The binder covered a surface of helices and loops on the Panacea domain-containing protein from Megamonas funiformis, where hydrophobic side chains lay beside arginine, lysine and glutamate. All structures and binding outcomes described here were predicted by computer, and none was measured.

Target sequence: MKYSALDIVHYIITYSCEMNMRITNLRLQKLLYFIQQEYLKDYGKPLFFDDICAWKYGPVVPNVYYIYSGYGGLPILNKYESNLPNEIKKIY

Starting nanobody (VHH), numbered sequentially along the chain rather than by an antibody scheme: QVQLQESGGGLVQAGGSLRLSCAASGHTSSISDMGWFRQAPGKEREFVGAILLFIGYTSYADSVKDRFTISRDNAKNTVYLEMNNLKPEDTAVYYCAASNDLLLLATGPEDYAYWGQGTQVTVSS

Co-folded model of the target and the binder:
Amino acid sequence: MKYSALDIVHYIITYSCEMNMRITNLRLQKLLYFIQQEYLKDYGKPLFFDDICAWKYGPVVPNVYYIYSGYGGLPILNKYESNLPNEIKKIY
Amino acid sequence: QVQLQESGGGLVQAGGSLRLSCAASGHTSSISDMGWFRQAPGKEREFVGAILLFIGYTSYADSVKDRFTISRDNAKNTVYLEMNNLKPEDTAVYYCAASNDLLLLATGPEDYAYWGQGTQVTVSS
């Protein structure tokens, strides 16, 4: 099953908030790149279908970036219901 | 300002198991990575393993892979190092390290900003 980058983001943001961890747009983009790269290594296919683009300050998923651009460099405080399977949540 | 406190070290027989804890306190909401390092007498400080806290992803040095496991307590700012099938070569002072910069499981001690005082693990033959 293929996911959107936003599906992954909703899980990361909710988990970070539950664990009292500060997640910013910049950290989020770095984590998305890392997760996709590790999933490709492990399974030979992408985890999410969104493109990662090479921007001036590093790899970015543009749709995700723009959704959270209003926070600037501040912590993202949204809470979401996540439907990710436990297999995906076990990236540890 | 982050403080790290290791505990759980001690003397154990070869083949045995031991669980180390690292409790983080202070300004912990910005911590992104935590790692375990060790230093045997006369040797350089060596990477053991690390956890990327935002997603729970772990990585280990080849010498401890499949014997050591890093985990995190859901309700506490504490990470654990569970050491199984211990060998005399595992004898060292074990250090907990942390960073508020996203390191993505860096293995170099110079990348980690915060350190505990260390806890001695001695494995007898």
């Amino acid at each position: 099953m293929k996911y959107s980058a936003l599906d992954i983001v909703h899980y990361i943001i909710t988990y970070s908030c539950e664990m009292n961890m500060r997640i910013t747009n910049l950290r989020l983009q770095k984590l998305l790149y890392f997760i996709q790269q590790e999933y490709l290594k492990d399974y030979g296919k992408p985890l999410f279908f969104d493109d990662i683009c090479a921007w001036k300050y590093g790899p970015v998923v543009p749709n995700v970036y723009y959704i959270y651009s209003g926070y600037g460099g501040l912590p993202i405080l949204n809470k979401y219901e996540s439907n990710l399977p436990n297999e995906i949540k076990k990236i540890y | 300002q982050v403080q790290l406190q290791e505990s759980g070290g001690g003397l154990v027989q070869a083949g045995g198991s031991l669980r180390l804890s690292c409790a983080a306190s202070g300004h912990t909401s910005s911590i992104s990575d935590m790692g375990w390092f060790r230093q045997a007498p006369g040797k350089e400080r060596e990477f053991v393993g690390a956890i990327l806290l935002f997603i729970g992803y772990t990585s280990y040095a080849d010498s401890v892979k499949d014997r050591f496991t890093i985990s995190r307590d859901n309700a506490k700012n504490t990470v654990y190092l569970e050491m199984n099938n211990l060998k005399p070569e595992d004898t060292a002072v074990y250090y907990c390290a942390a960073s508020n910069d996203l390191l993505l499981l860096a293995t170099g001690p110079e990348d980690y900003a915060y350190w505990g005082q260390g806890t001695q693990v001695t494995v007898s033959s």

At the start, the nanobody's CDR2 loop rested on a hydrophobic patch that included target M21, I23, L31, F34 and I35. CDR1 made backbone hydrogen bonds to target R22 and R27, while CDR3 lay along the target helix from R27 to F34. Each new design was built on the best design so far and compared with it.

The first design combined S32→N, Y57→F and L104→V. Binder S32 had grazed target R27, L104 had rested on target F34, and Y57 had touched target F34, E38 and Y92, hydrogen bonding to E38. Together the swaps were expected to reduce affinity. N32 leaned on R27 and V104 still met F34, but F57 lacked the hydroxyl for the hydrogen bond. No one swap could be blamed.

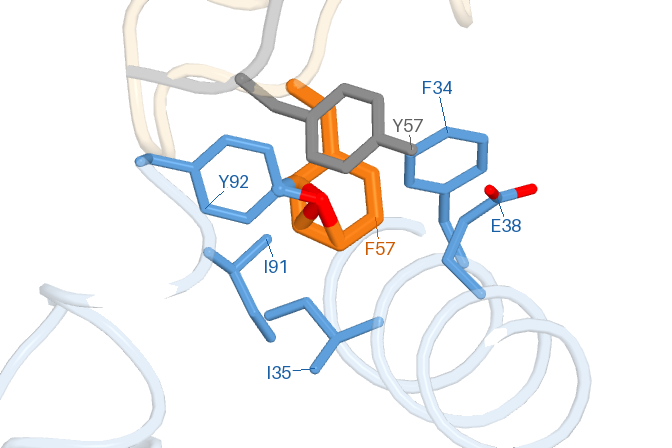
Y57→F is shown near target F34, E38 and Y92, with the old side chain gray, the new one orange and target residues blue. Dashes in these pictures mark polar contacts in a single prediction; the text goes by what most predictions agree on, which may be fewer bonds.

Y57→K replaced the same tyrosine, beside target F34, E38 and Y92, with lysine. This was expected to enhance affinity, and it became the best design so far. K57 kept all three neighbours and formed a salt bridge with E38. Its flexible chain may have fitted better than the ring, with the charge a possible bonus.

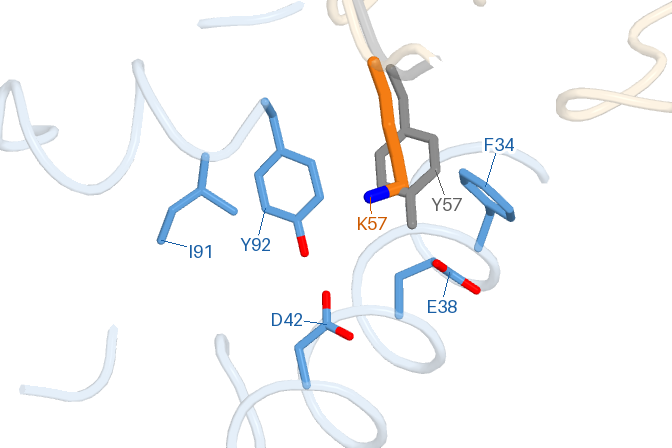
Y57→K is shown with target F34, E38, D42 and Y92.

L52→H changed a CDR2 leucine that sat against target L31 and F34. The swap was expected to reduce affinity sharply. The binder could not be placed reliably, so its new contacts were unknown, but a polar ring probably suited this greasy patch poorly.

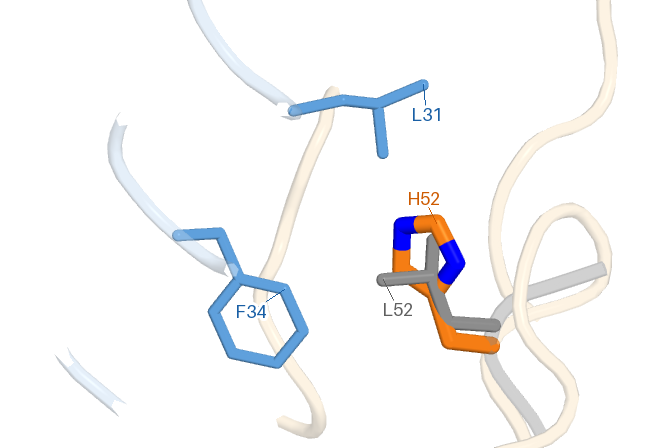
L52→H is shown beside target L31 and F34.

Another CDR2 design joined L53→F, F54→T and K57→I. Binder L53 had brushed target Y15 and M21, F54 had nestled among target S16, M21, R22, I23, R27 and L31, and K57 had paired with target E38. A large reduction in affinity was expected, and no dependable complex emerged. Losing the broad aromatic contact of F54 was a plausible cause, though the swaps were not separated.

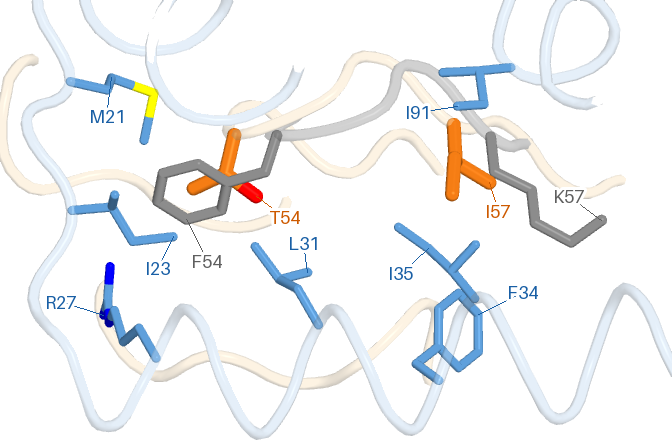
F54→T and K57→I are shown with target M21, I23, R27, L31 and F34.

In CDR1, S29→V altered a serine whose backbone hydrogen bonded to the backbone of target R22. It was expected to reduce affinity greatly. V29 kept that bond and added contacts with target N20 and R22, so the contacts did not explain the loss. A branched side chain may have strained the loop.

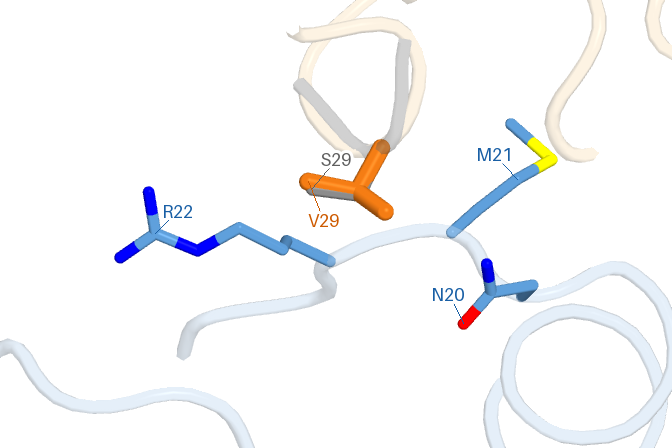
S29→V is shown next to target N20, M21 and R22.

S30→D, F54→W and L102→M came together. The backbone of binder S30 had bonded to target R27, F54 had filled the site around target I23, and L102 had touched target R27, K30 and L31. Expected affinity was essentially unchanged, and the swaps were not kept. D30 added a salt bridge with target R22, W54 hydrogen bonded to target S16, and M102 retained the leucine's partners. Those gains may have been offset as binder L52 left target L31 and binder R72 left target M19.

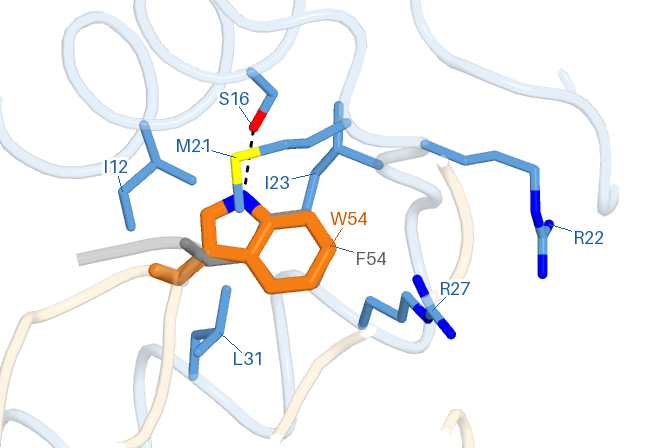
F54→W is shown among target S16, M21, R22, I23, R27 and L31.

S29→Y, I55→F and L102→Y put an aromatic ring into each CDR. Binder S29 had bonded to target R22, I55 had touched target I12, F34, I35 and Y92, and L102 had lain across target R27, K30 and L31. The set was expected to reduce affinity steeply. Neither tyrosine found a lasting contact, F55 kept only I35 and Y92, and binder F54 shifted from the arginines toward target I12 and Y15. The combined bulk probably displaced the loops.

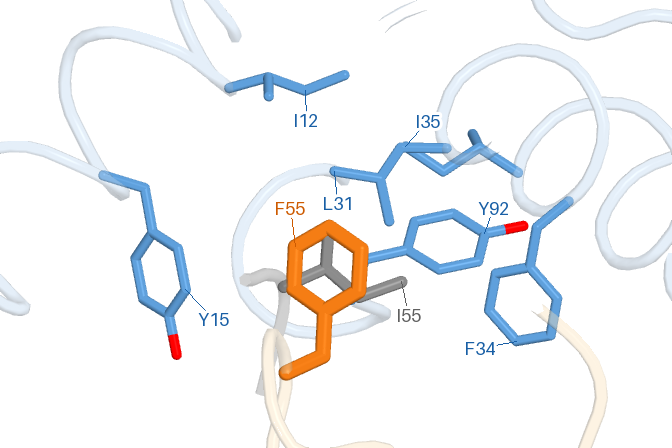
I55→F is shown with target I12, F34, I35 and Y92.

S32→M lengthened a CDR1 side chain that had only skimmed target R27. Affinity was expected to be much reduced. M32 pressed against R27, but binder F54 lost that arginine, binder L52 lost target L31, and the backbone bond between binder S29 and target R22 disappeared. Methionine seemed to crowd out more useful contacts.

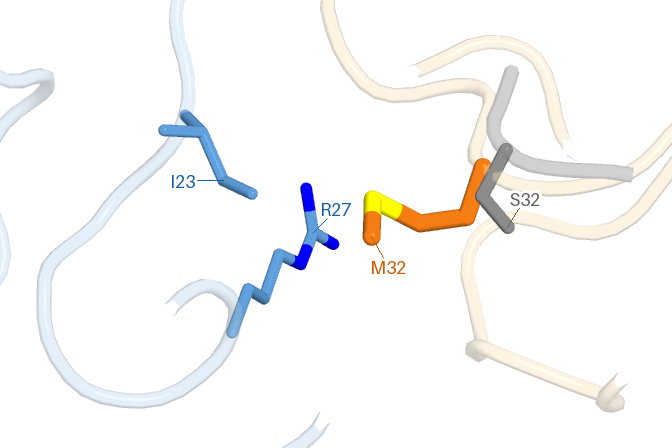
S32→M is shown near target I23 and R27.

In CDR3, L105→M replaced a leucine in faint contact with target F34. This was expected to reduce affinity. M105 made no consistent contact with the target, which suggested that leucine either helped cover F34 or supported the shape of its own loop.

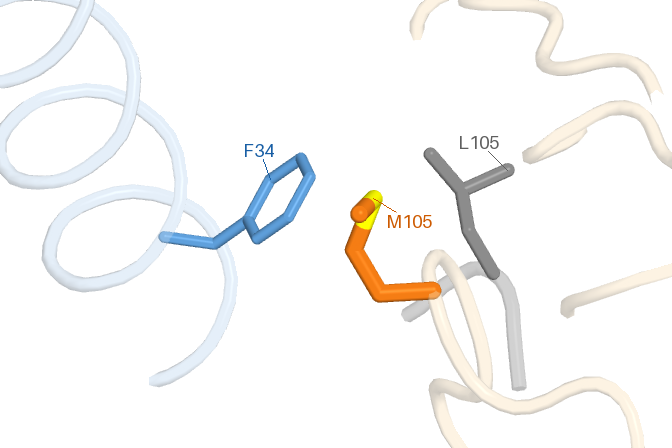
L105→M is shown beside target F34.

L53→A trimmed a CDR2 residue that had lightly touched target Y15 and M21. The change was expected to reduce affinity markedly. A53 just reached target M21 and L31, and binder S32 gained a hydrogen bond to target R27. However, both CDR1 backbone bonds were lost, and binder I55 came off target F34. The leucine may have braced the loops despite contributing little direct contact.

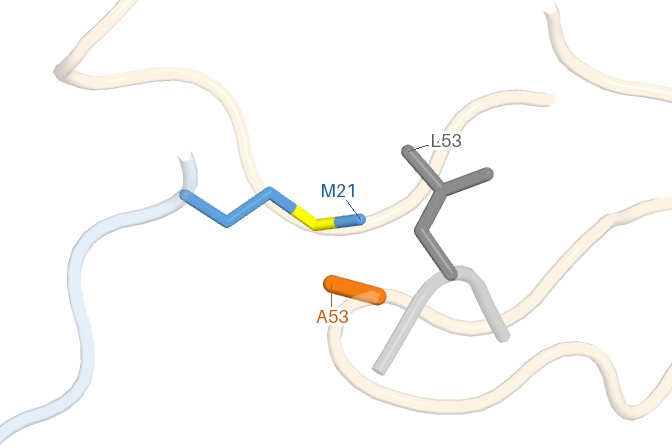
L53→A is shown with target M21.

S29→Y was then made alone, at the serine that shared a backbone bond with target R22. A large reduction in affinity was expected. Y29 lay against R22, but the bond was gone. As with valine, added side-chain contact brought no predicted benefit, which pointed to a need for a small residue here.

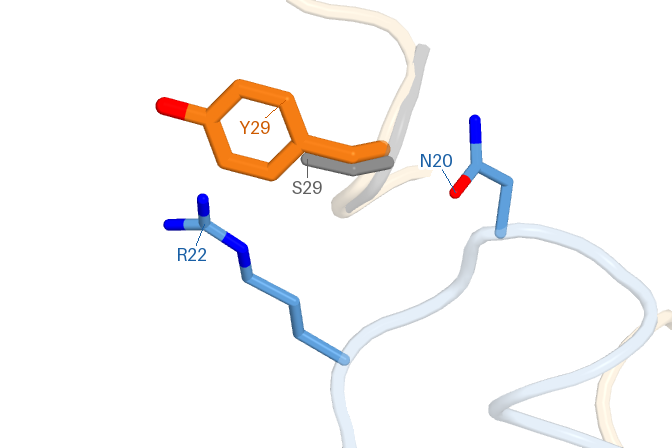
S29→Y is shown next to target N20 and R22.

N100→D placed a negative charge on a CDR3 residue whose backbone hydrogen bonded to target R27. The swap was expected to enhance affinity, and it joined K57 in the best design so far. D100 kept the same bond and formed no salt bridge, so direct contacts did not account for the gain. Longer-range attraction to target R27 and K30 was one possible reason.

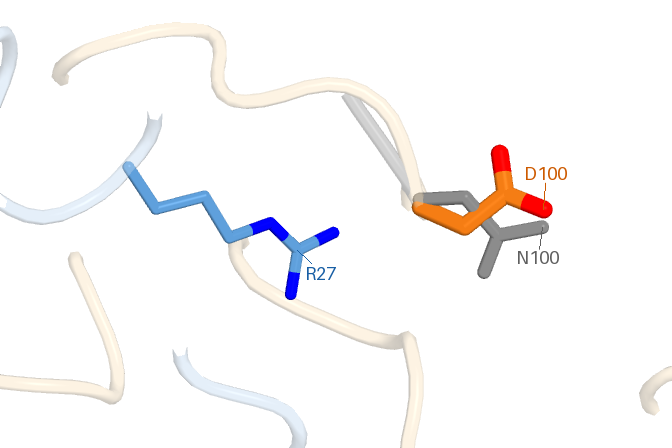
N100→D is shown beside target R27.

On this new background, F54→W alone enlarged the ring held by target S16, M21, R22, I23, R27 and L31. It was expected to reduce affinity. W54 again hydrogen bonded to S16 and kept the other neighbours, but binder I55 lost target I12. The site apparently accepted the larger ring at some cost to fit, which the accompanying swaps may have masked earlier.

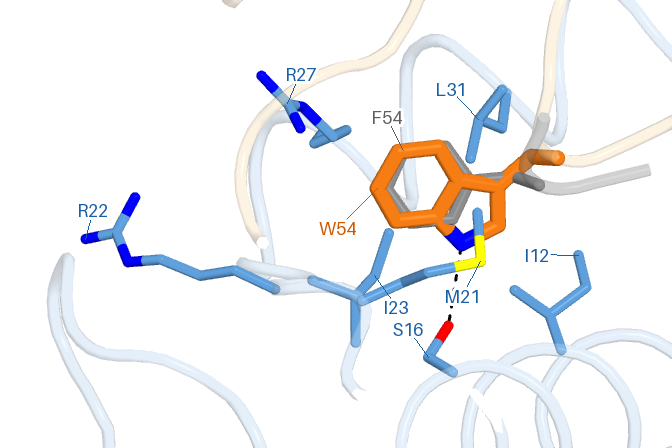
F54→W is shown with target I12, S16, M21, I23 and L31.

L52→F, L102→N and L104→I changed three leucines facing the target helix. Binder L52 had touched target L31 and F34, L102 had touched target K30 and L31, and L104 had touched F34. This design was expected to reduce affinity severely, and its bound arrangement was uncertain. Crowding at position 52 or polarity at 102 might have spoiled the hydrophobic fit, but neither was isolated.

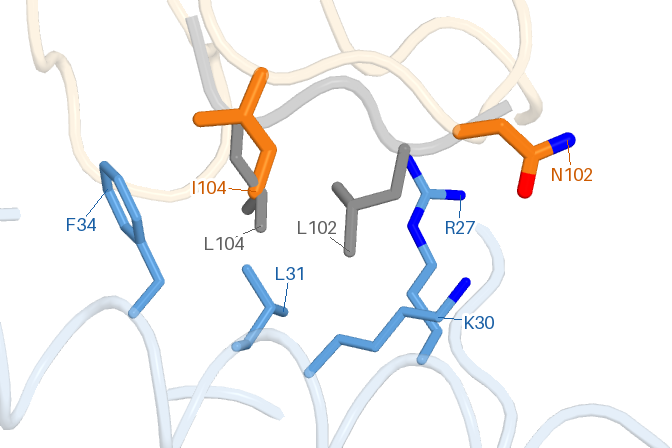
L102→N and L104→I are shown with target R27, K30, L31 and F34.

S30→G removed the side chain from a CDR1 residue that held target R27 through its backbone. Affinity was expected to stay about level, and the best design so far stood. G30 made the same hydrogen bond, so the serine side chain appeared dispensable.

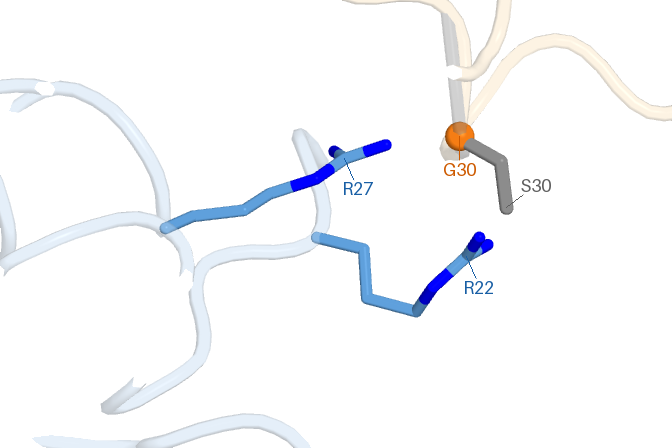
S30→G is shown near target R22 and R27.

S29→H, L52→M and L104→A were applied together. Binder S29 had bonded to the backbone of target R22, L52 had covered target L31 and F34, and L104 had also met F34. The combination was expected to reduce affinity greatly. H29 touched and hydrogen bonded to R22 but lost the backbone pairing. M52 and A104 reached only F34, and binder K57 parted from target E38. The result fitted the earlier sensitivity of position 29, although the leucine swaps could also have contributed.

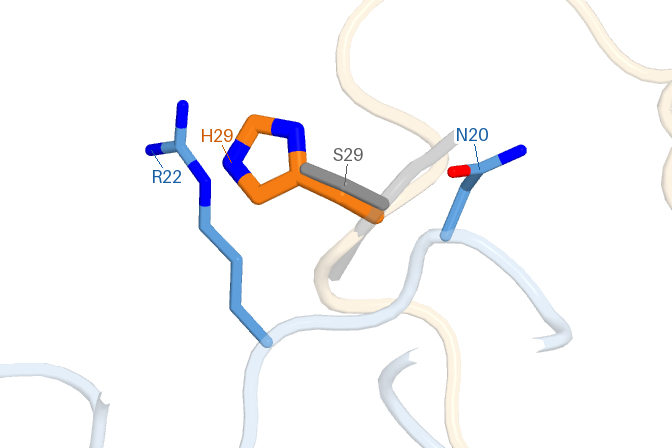
S29→H is shown beside target N20 and R22.

S30→G, S32→G and K57→A shortened three side chains. Binder S30 had bonded to target R27, S32 had grazed it, and K57 by now lay on target F34 with salt bridges to target E38 and D42. The trio was expected to enhance affinity and became the best design so far. G30 kept its backbone bond, G32 had no stable partner, and A57 touched only F34. Binder D101 gained a salt bridge with target K30 and binder L102 reached R27, while binder I55 lost target I12. Smaller residues may have let the loops settle better, outweighing the lysine's lost salt bridges, but no single swap could be credited.

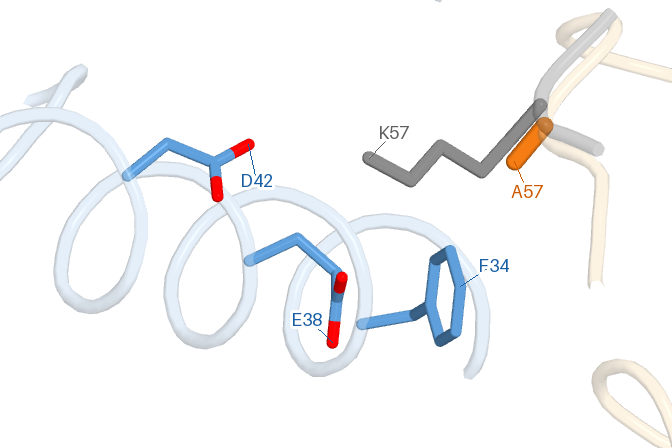
K57→A is shown with target F34, E38 and D42.

S29→E, D100→T and D101→K rearranged the binder's charges. S29 had bonded to target R22, D100 by now only brushed target R27, and D101 had paired with target K30. Affinity was expected to be heavily reduced. E29 kept its backbone bond and T100 made one to R27, but K101 merely skimmed R27 and the salt bridge vanished. Binder A57 also left target F34, and binder N74 left target M21. Charge repulsion at 101 was a likely contributor, alongside the changes at 29 and 100.

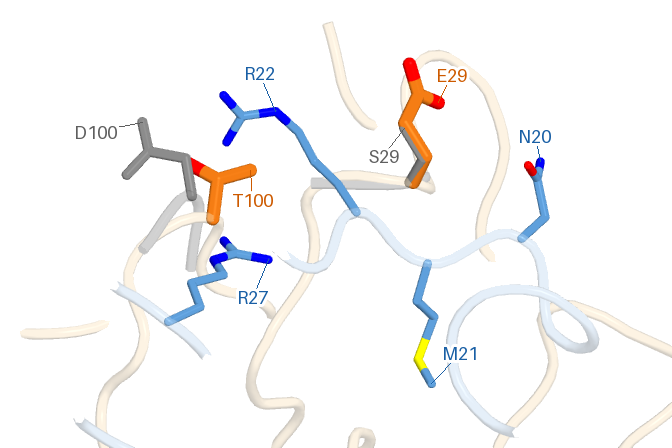
S29→E and D100→T are shown with target N20, M21, R22 and R27.

The best design overall carried S30→G, S32→G, Y57→A (by way of lysine) and N100→D. Together these were expected to enhance affinity greatly over the start, and the interface was predicted with confidence.

Final sequence: QVQLQESGGGLVQAGGSLRLSCAASGHTSGIGDMGWFRQAPGKEREFVGAILLFIGATSYADSVKDRFTISRDNAKNTVYLEMNNLKPEDTAVYYCAASDDLLLLATGPEDYAYWGQGTQVTVSS

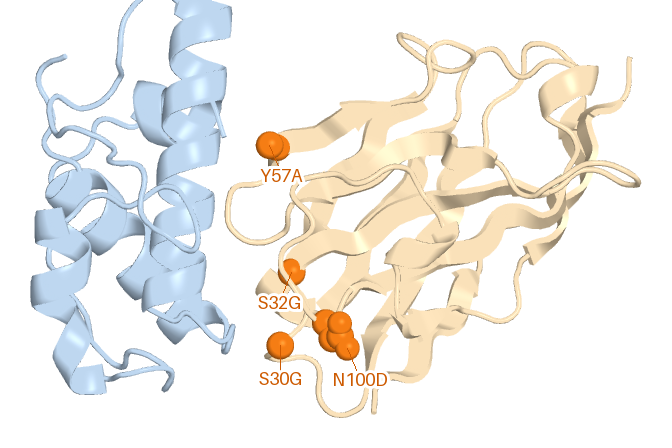
The whole final complex is shown with the target pale blue, the binder pale orange and the side chains that differ from the start as orange spheres.

The predictions favored a closely fitted hydrophobic core. Binder F54 sat among target S16, M21, R22, I23 and L31, where phenylalanine did better than tryptophan. Binder L52, I55, L102, L104 and L105 supplied aliphatic cover around target L31, F34 and I35, and L53 seemed to support the loops. At the edge, framework R72 and N74 met target Y15.

Around that core, the predictions favored small CDR1 residues, with S29 and G30 offering their backbones to target R22 and R27 and glycine at binder position 32. They also favored acidic binder residues at 100 and 101, near target R27 and K30. At binder position 57, lysine outdid tyrosine, yet alanine served alongside the two glycines, so pairing with target E38 appeared optional. They disfavored larger side chains at binder positions 29 and 32, histidine at 52, alanine at 53 and methionine at 105. Polar replacements at 54 or 102 and a positive charge at 101 also looked worth avoiding, though that evidence came only from combined swaps.